Side-chain changes in a minibinder against a TfoX domain protein

The target is a TfoX N-terminal domain-containing protein from Pacificibacter.

Target sequence: MKASDKIFTALAMSHKGVDVTQKGKSSVFDHAGNAFAKLGDNRSGFLKLGVSQHAAFVELCAAGAVVAEQQDGWTYLQLNSIDVALLADYIGAAYRSVAPKTRLSF

Starting binder sequence: STREEARRTLLELLRYFMRQFQEIMREQRRLGPEDRRRIRREFGRAFHSVINPEELLESGLLTPEEQEEVREMRRYIEAN

Modelled complex:
């Protein structure tokens, strides 16, 4: 099943402490004031993947998704090109990338 | 509202994946117990990767009735 604007929004908001802000035709999803996902117009999505950006790009391209790396750790996705399960994984990764840091275990 | 639309969409997704899980379990009755356990584990991981029930229950999106529906789905998956 391919993703949509409604599915993107639903998956982003399924995480704890997510706030949504409407900016024109776009939606910005944040956790503790840190944006991790954006829904644009024309079935476009953006995820803050940070250091995982390149690995995600390679995997998404291999899966046949229409994807592009952008500045500052953001990844563009055409929503109708990505399977829902794969999108959910990467939305979760983006959410975790901006979550408050926990004490590191070595 | 956006939260209300997200709530409805999430529940529709969960119900869709529950139907898929039930269909898979019916089709796999012909397999031996070990193969069925393997398939159940693989589906369980895929299901939880789409929507984590624990995080959804803590999200504040669901009514009490909807929370119970999600808990029933979780119990069904764990039992099968």
């Amino acid at each position: 099943m391919k993703a949509s604007d409604k599915i993107f929004t639903a998956l982003a908001m399924s995480h704890k402490g997510v706030d949504v802000t409407q900016k024109g035709k776009s939606s910005v999803f944040d956790h503790a004031g840190n944006a991790f996902a954006k829904l644009g117009d024309n079935r476009s999505g953006f995820l803050k993947l940070g250091v995982s950006q390149h690995a995600a790009f390679v995997e998404l391209c291999a899966a046949g998704a229409v994807v592009a790396e952008q500045q500052d750790g953001w990844t563009y996705l055409q929503l109708n090109s990505i399977d829902v399960a794969l999108l959910a994984d990467y939305i979760g990764a983006a959410y975790r990338s901006v979550a408050p840091k926990t004490r590191l275990s070595f | 509202s956006t939260r209300e639309e997200a709530r409805r969409t999430l529940l529709e997704l969960l119900r869709y994946f529950m139907r898929q899980f039930q269909e898979i379990m019916r089709e796999q009755r012909r397999l031996g117990p070990e193969d069925r356990r393997r398939i159940r584990r693989e589906f369980g991981r895929a299901f939880h990767s789409v929507i984590n029930p624990e995080e959804l229950l803590e999200s504040g999106l669901l009514t009490p009735e909807e929370q119970e529906e999600v808990r029933e789905m979780r119990r069904y998956i764990e039992a099968n």

Every structure here is modeled, and every verdict on binding is a prediction drawn from such models rather than a measurement.

1. With A6->W and Y16->W, the binder is predicted to bind the target less avidly than the starting design, which serves as the reference. In the binder's first helix, A6 rests against target M13 and Y16 against target M1. The variant cannot be placed reliably on the target, so its contacts are unknown. An indole ring may overfill the space of an alanine methyl group, but either change could be responsible, and neither is kept.

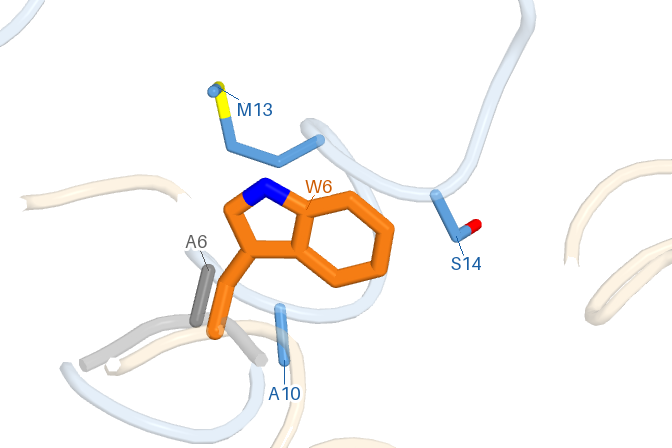
The binder's A6->W change beside target A10, M13 and S14, with the old side chain in gray, the new one in orange and target residues in blue. The close-ups each come from a single predicted structure, whose polar contacts are dashed; some don't hold up in repeat predictions, and the text doesn't count them.

2. With E68->R, this binder is expected to grip the target about as well as the reference. Position 68 lies in the binder's fourth helix, where neither residue keeps up any contact with the target, which probably explains why the charge can be reversed. Binder V50 gains a contact with target V84, to no evident benefit. The reference stands.

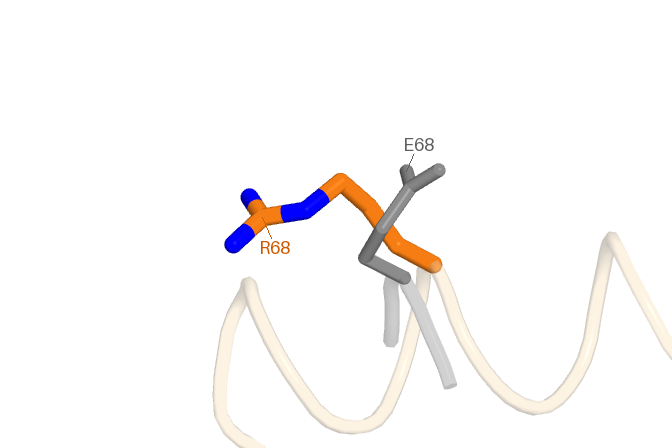
The binder's E68->R change, with no target residue near enough to be drawn.

3. S49->L, applied to this binder, yields a tighter predicted binder of the target. In the binder's second helix, serine grazes target A88 and D89, while leucine grazes only A88. These slight contacts do not explain the gain, although leucine's greater nonpolar surface and stronger preference for helices may contribute. The variant becomes the reference, and L49 is carried forward.

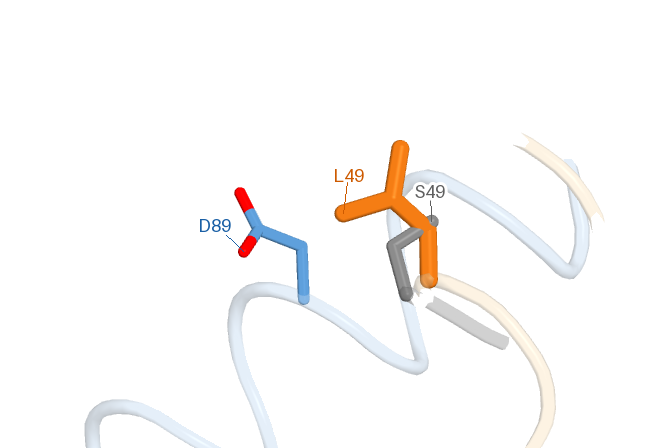
The binder's S49->L change beside target D89.

4. With E55->L and L56->A, the model suggests that the binder may well bind just as before. Both changes fall in its third helix. The hydrogen bond from binder E55 to target H15 gives way to leucine packing against the same histidine, and shortening binder L56 removes a light touch on target S14. Binder T2 also picks up target M13. These gains and losses may cancel, or may each be minor. Neither change is retained.

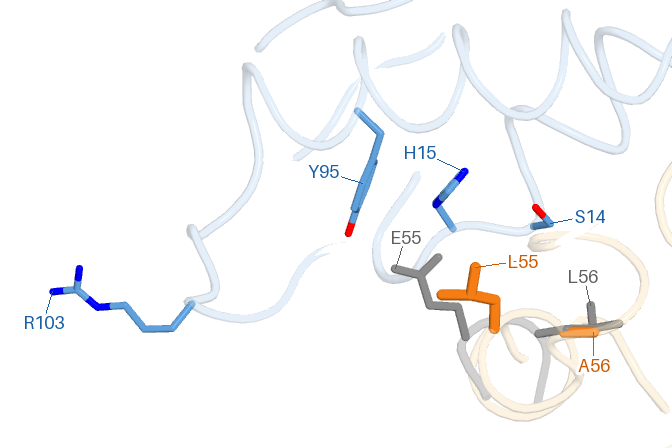
The binder's E55->L and L56->A changes with target S14, H15, Y95 and R103.

5. With L13->Y, this binder has about the same computed grip on the target. In the binder's first helix, leucine only brushes target M1 and I7, whereas the larger tyrosine lies against both and reaches target V84. Elsewhere, binder R45 meets target A88, but binder L10 parts from target S14. Fuller packing at one position may therefore be offset at another. The reference keeps L13.

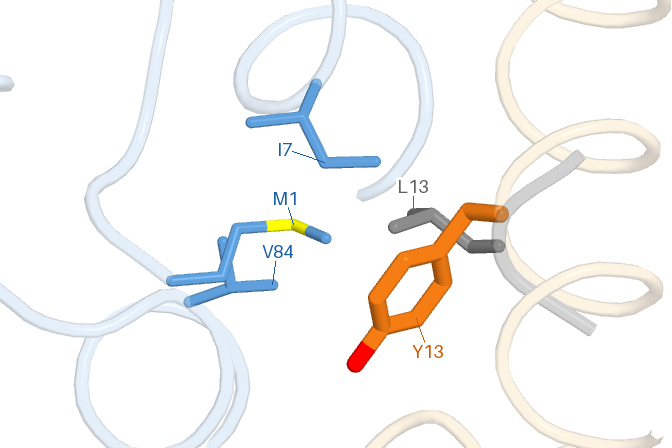
The binder's L13->Y change among target M1, I7 and V84.

6. R8->Q, applied to this binder, yields a design predicted to be equivalent to the reference. Although position 8 belongs to the binder's first helix, neither arginine nor glutamine engages the target consistently from there. The positive charge thus appears dispensable for recognition, and its removal brings no advantage. The change is set aside.

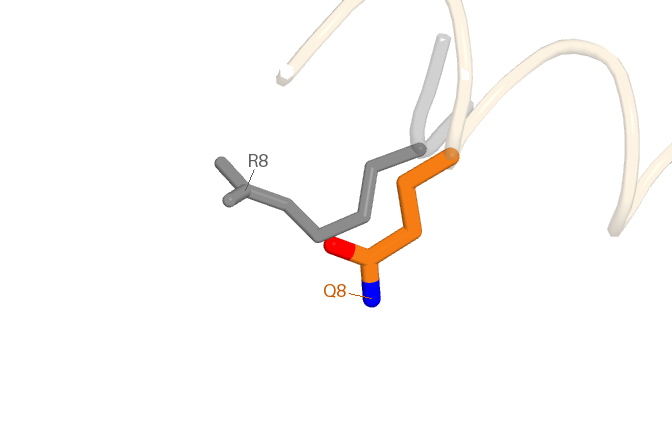
The binder's R8->Q change, with no target residue close enough to appear.

7. With T9->N and L49->K, the binder is predicted to bind far less avidly. In the reference, T9 of the binder's first helix nestles against target K6, I7 and A10, while L49 of its second helix skims target A88. No dependable arrangement of the complex emerges for the variant. Both changes put more polar groups near nonpolar target side chains, a plausible cost, but their effects cannot be separated. Both are discarded.

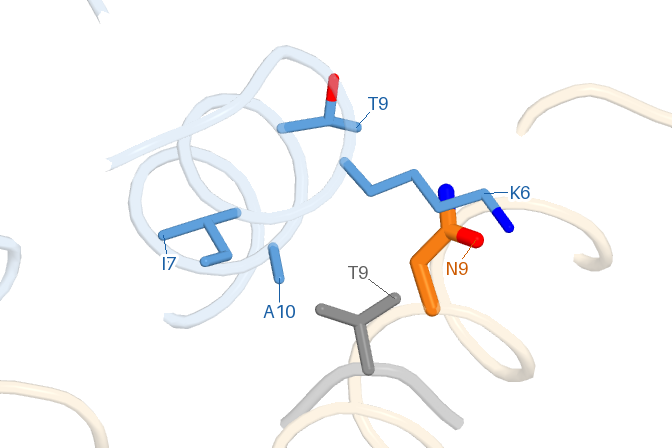
The binder's T9->N change with the target's K6, I7, T9 and A10.

8. With L10->M, this binder grips the target far better in the model. Leucine, in the binder's first helix, lies against target A10 and S14. Methionine keeps the contact with target A10 and exchanges the serine for target L11. A reasonable inference is that an unbranched, flexible side chain follows the surface of this target helix more easily than the forked end of leucine does. The variant, carrying M10 and L49, becomes the reference.

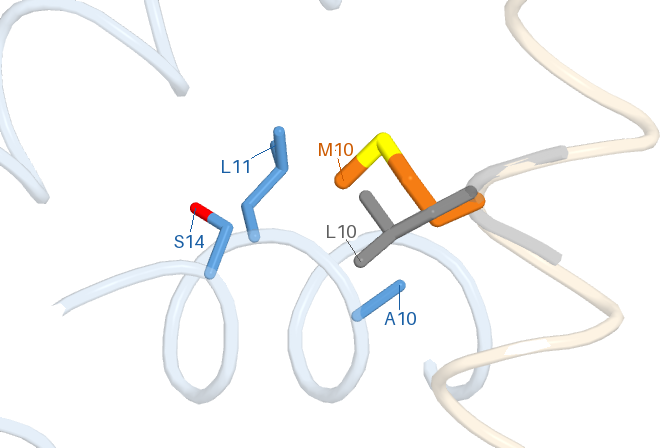
The binder's L10->M change beside target A10, L11 and S14.

9. A6->M and Y16->Q, applied to this binder, yield a far looser predicted binder of the target. Beforehand, A6 in the binder's first helix fits against target A10 and M13, and binder Y16 meets target M1. Afterward, the modeled complex is too uncertain to interpret. This is another pairing that enlarges residue 6 and replaces the tyrosine, so crowding, lost packing or both could underlie the decline. The reference is unchanged.

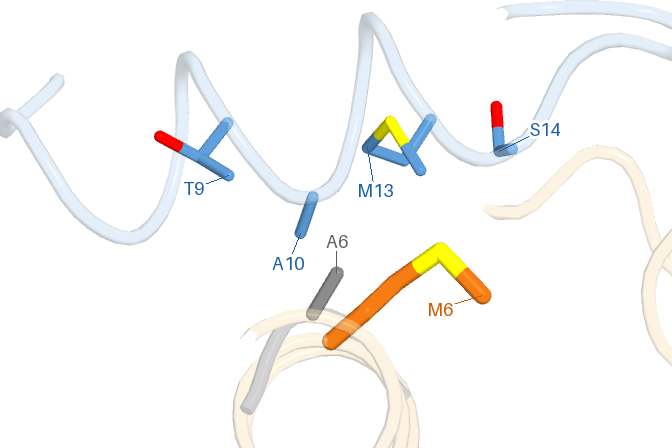
The binder's A6->M change with the target's T9, A10, M13 and S14.

10. With T2->I and E27->R, the binder is expected to bind much as before. At the start of the binder's first helix, isoleucine preserves threonine's contact with target V20 and adds target Q22, both strand residues. The two side chains branch alike, which may make them interchangeable here. Binder position 27, far along the same helix, has no lasting contact with the target with either charge. Neither change is carried forward.

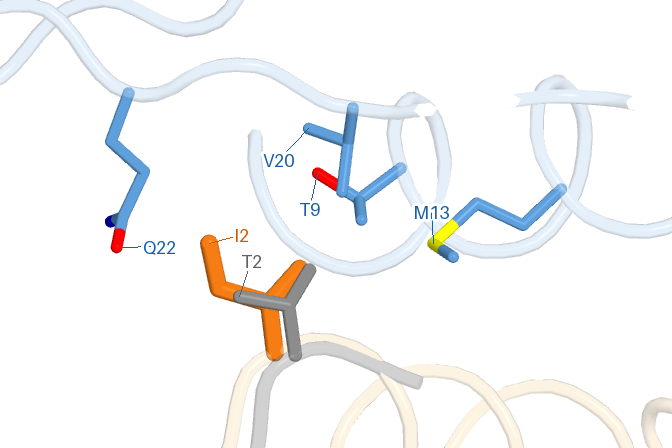
The binder's T2->I change near the target's T9, M13, V20 and Q22.

11. With S59->Y, this binder is predicted to grip the target far worse. The small serine in its third helix sits against target S14 and H15, while tyrosine lies against target K16 instead. Binder E55 also loses its hydrogen bond to target H15, and binder L13 loses contact with target V84. Losses this widely spread suggest that accommodating the ring shifts the binder on the target. S59 stays.

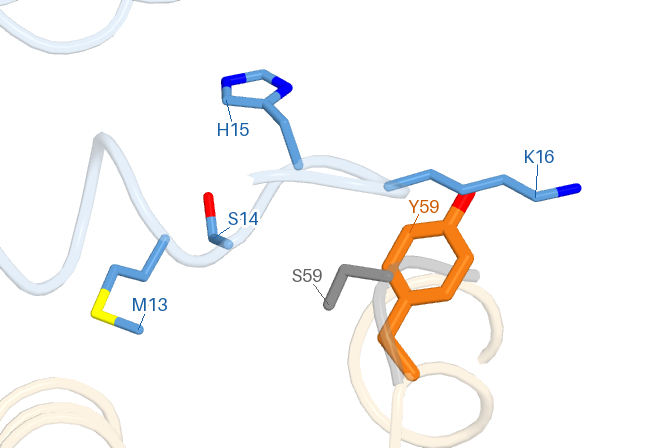
The binder's S59->Y change beside target M13, S14, H15 and K16.

12. T9->L, applied to this binder, yields a much looser binder in the computation. Threonine in the binder's first helix fits against target K6, I7 and A10, and the leucine variant has no trustworthy placement. Here the change at position 9 stands alone, so the loss can be assigned to it. Greater hydrophobicity is evidently not enough, and a need for threonine's compact shape would fit both this result and the earlier asparagine variant. The reference retains T9.

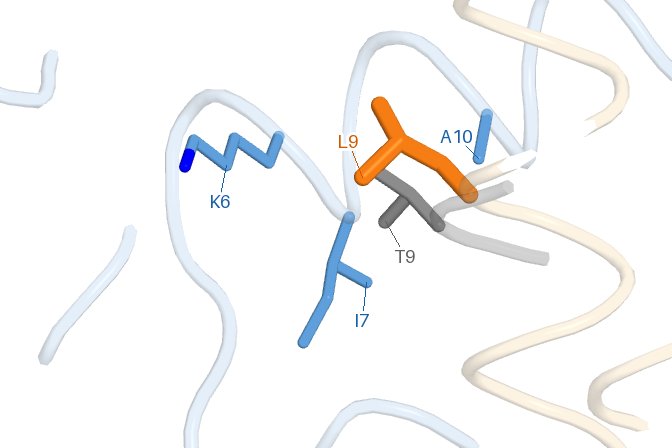
The binder's T9->L change among target K6, I7 and A10.

13. With A46->W, the prediction is that the binder binds less avidly. Alanine in its second helix only just reaches target A85. Tryptophan presses against that residue, and binder V50 gains a contact with target A88. The added contacts do not account for the decline, though so large a ring may fit awkwardly between the two helical surfaces. The change is dropped.

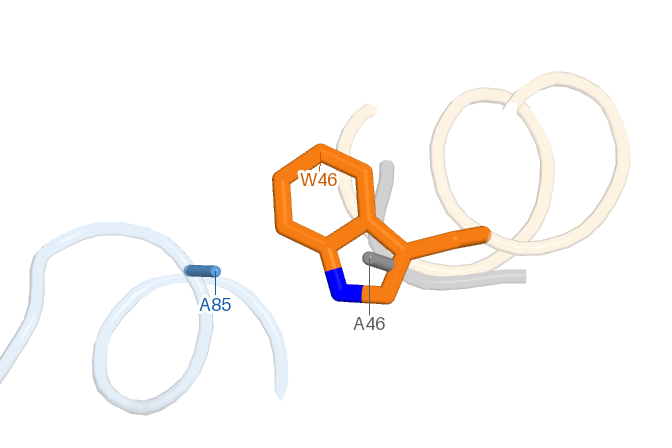
The binder's A46->W change beside target A85, with the old binder laid onto the new pose.

14. With E58->G, this binder's modeled grip is about the same. Position 58, in the binder's third helix, makes only glancing contact with target K16 before and after, so the opposite charges seem to contribute little. Nearby, binder E55 trades its hydrogen bond to target H15 for one to the backbone of target K16, apparently an even exchange. The reference keeps E58.

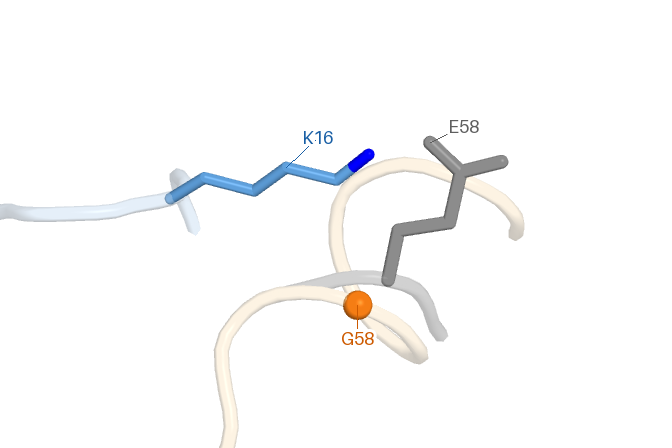
The binder's E58->G change next to target K16.

15. T2->Y, applied to this binder, is predicted to yield a looser binder of the target. From the start of the binder's first helix, tyrosine maintains the contact with target V20, adds target M13 and forms a hydrogen bond to target Q22. The contacts alone leave the loss unexplained. Since isoleucine is tolerated here, the longer aromatic side chain may cost more to accommodate than its interactions return. T2 remains.

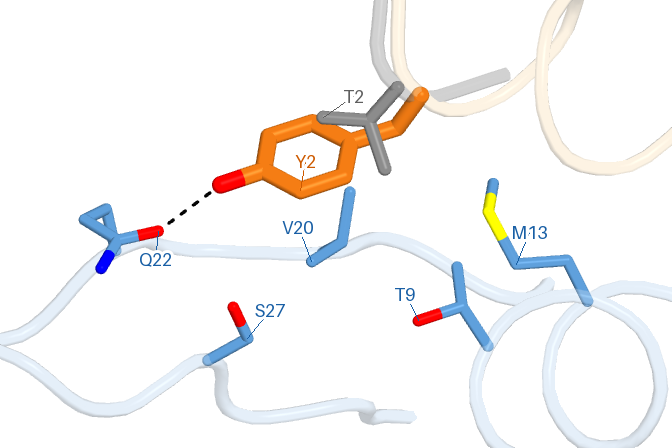
The binder's T2->Y change with the target's T9, M13, V20, Q22 and S27.

16. With M10->Q and E68->R, the binder is expected to bind more avidly. In its first helix, methionine's packing against target A10 and L11 gives way to a hydrogen bond from glutamine, also unbranched, to the backbone of target A10. Salt bridges form from binder E12 to target K6 and from binder R45 to target D89, which binder L49 now also meets. Binder L13, E55 and L56 lose their respective contacts with target V84, H15 and S14. Residue 68, in the binder's fourth helix, still has no stable contact, and E68->R alone is neutral in the starting design. Glutamine is therefore the likelier cause, although it is not tested alone. Both changes enter the reference.

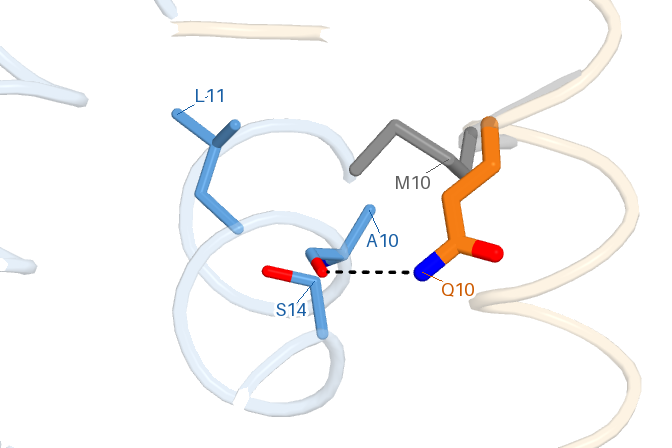
The binder's M10->Q change beside target A10, L11 and S14.

17. With L13->F and A46->I, this binder has a far worse predicted grip on the target. In the reference, L13 of the binder's first helix leans on target I7, and A46 of its second helix lightly touches target A85. The variant finds no convincing position on the target. Tyrosine's neutral result at position 13 and tryptophan's poor one at 46 cast more suspicion on added bulk at 46, but the pair does not settle the matter. Neither change is kept.

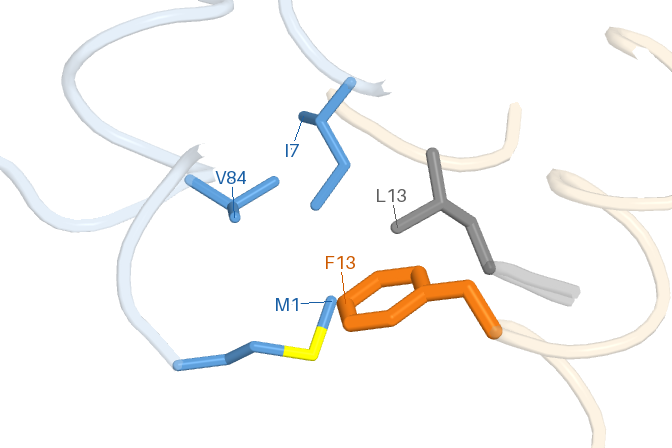
The binder's L13->F change among target M1, I7 and V84, with the variant laid onto the earlier design's pose.

The best design overall is variant 16, which differs from the start by L10->Q, S49->L and E68->R. It is predicted to bind far better than the starting design, and its interface is modeled with confidence.

Final binder sequence: STREEARRTQLELLRYFMRQFQEIMREQRRLGPEDRRRIRREFGRAFHLVINPEELLESGLLTPEEQREVREMRRYIEAN

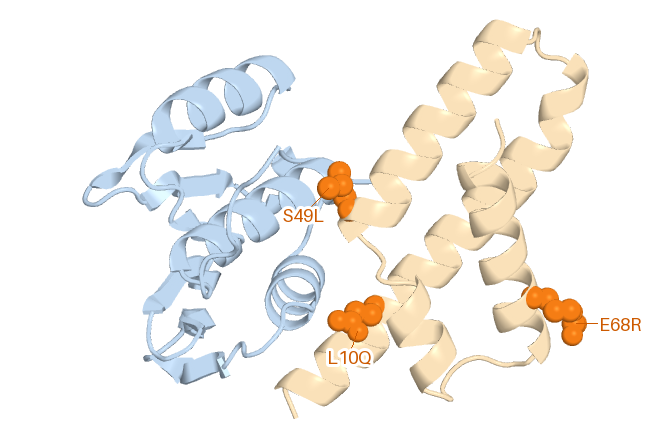
The whole final complex, with the target in pale blue, the binder in pale orange and the side chains that differ from the start as orange spheres.

The predictions favor a binder whose first helix lies along the target's N-terminal helix, with compact side chains at the center: binder A6 against target A10, and binder T9 against target K6, I7 and A10. At binder position 10 they favor an unbranched side chain, either methionine or, in the best design, glutamine bonded to the target backbone. At one end of this stretch, binder T2 meets target V20, while binder R3 lies against target M13 and hydrogen-bonds to the backbone of target V18. At the other, binder L13 and Y16 offer nonpolar surface to target I7 and M1, and the acidic binder E12 pairs with target K6.

The binder's second helix completes the favored interface. Its basic R45 pairs with target D89, its nonpolar L49 rests on target A85 and D89, and its V50 covers target V84 and A85.

The predictions disfavor large aromatic residues at binder positions 2, 46 and 59, leucine at position 9, and enlargement of A6 together with replacement of Y16. The pairs T9->N with L49->K and L13->F with A46->I also fare badly, whereas changes of charge at binder positions 8, 27 and 68 appear to matter little. Against this target, a side chain that merely adds contacts is no assurance of tighter predicted binding.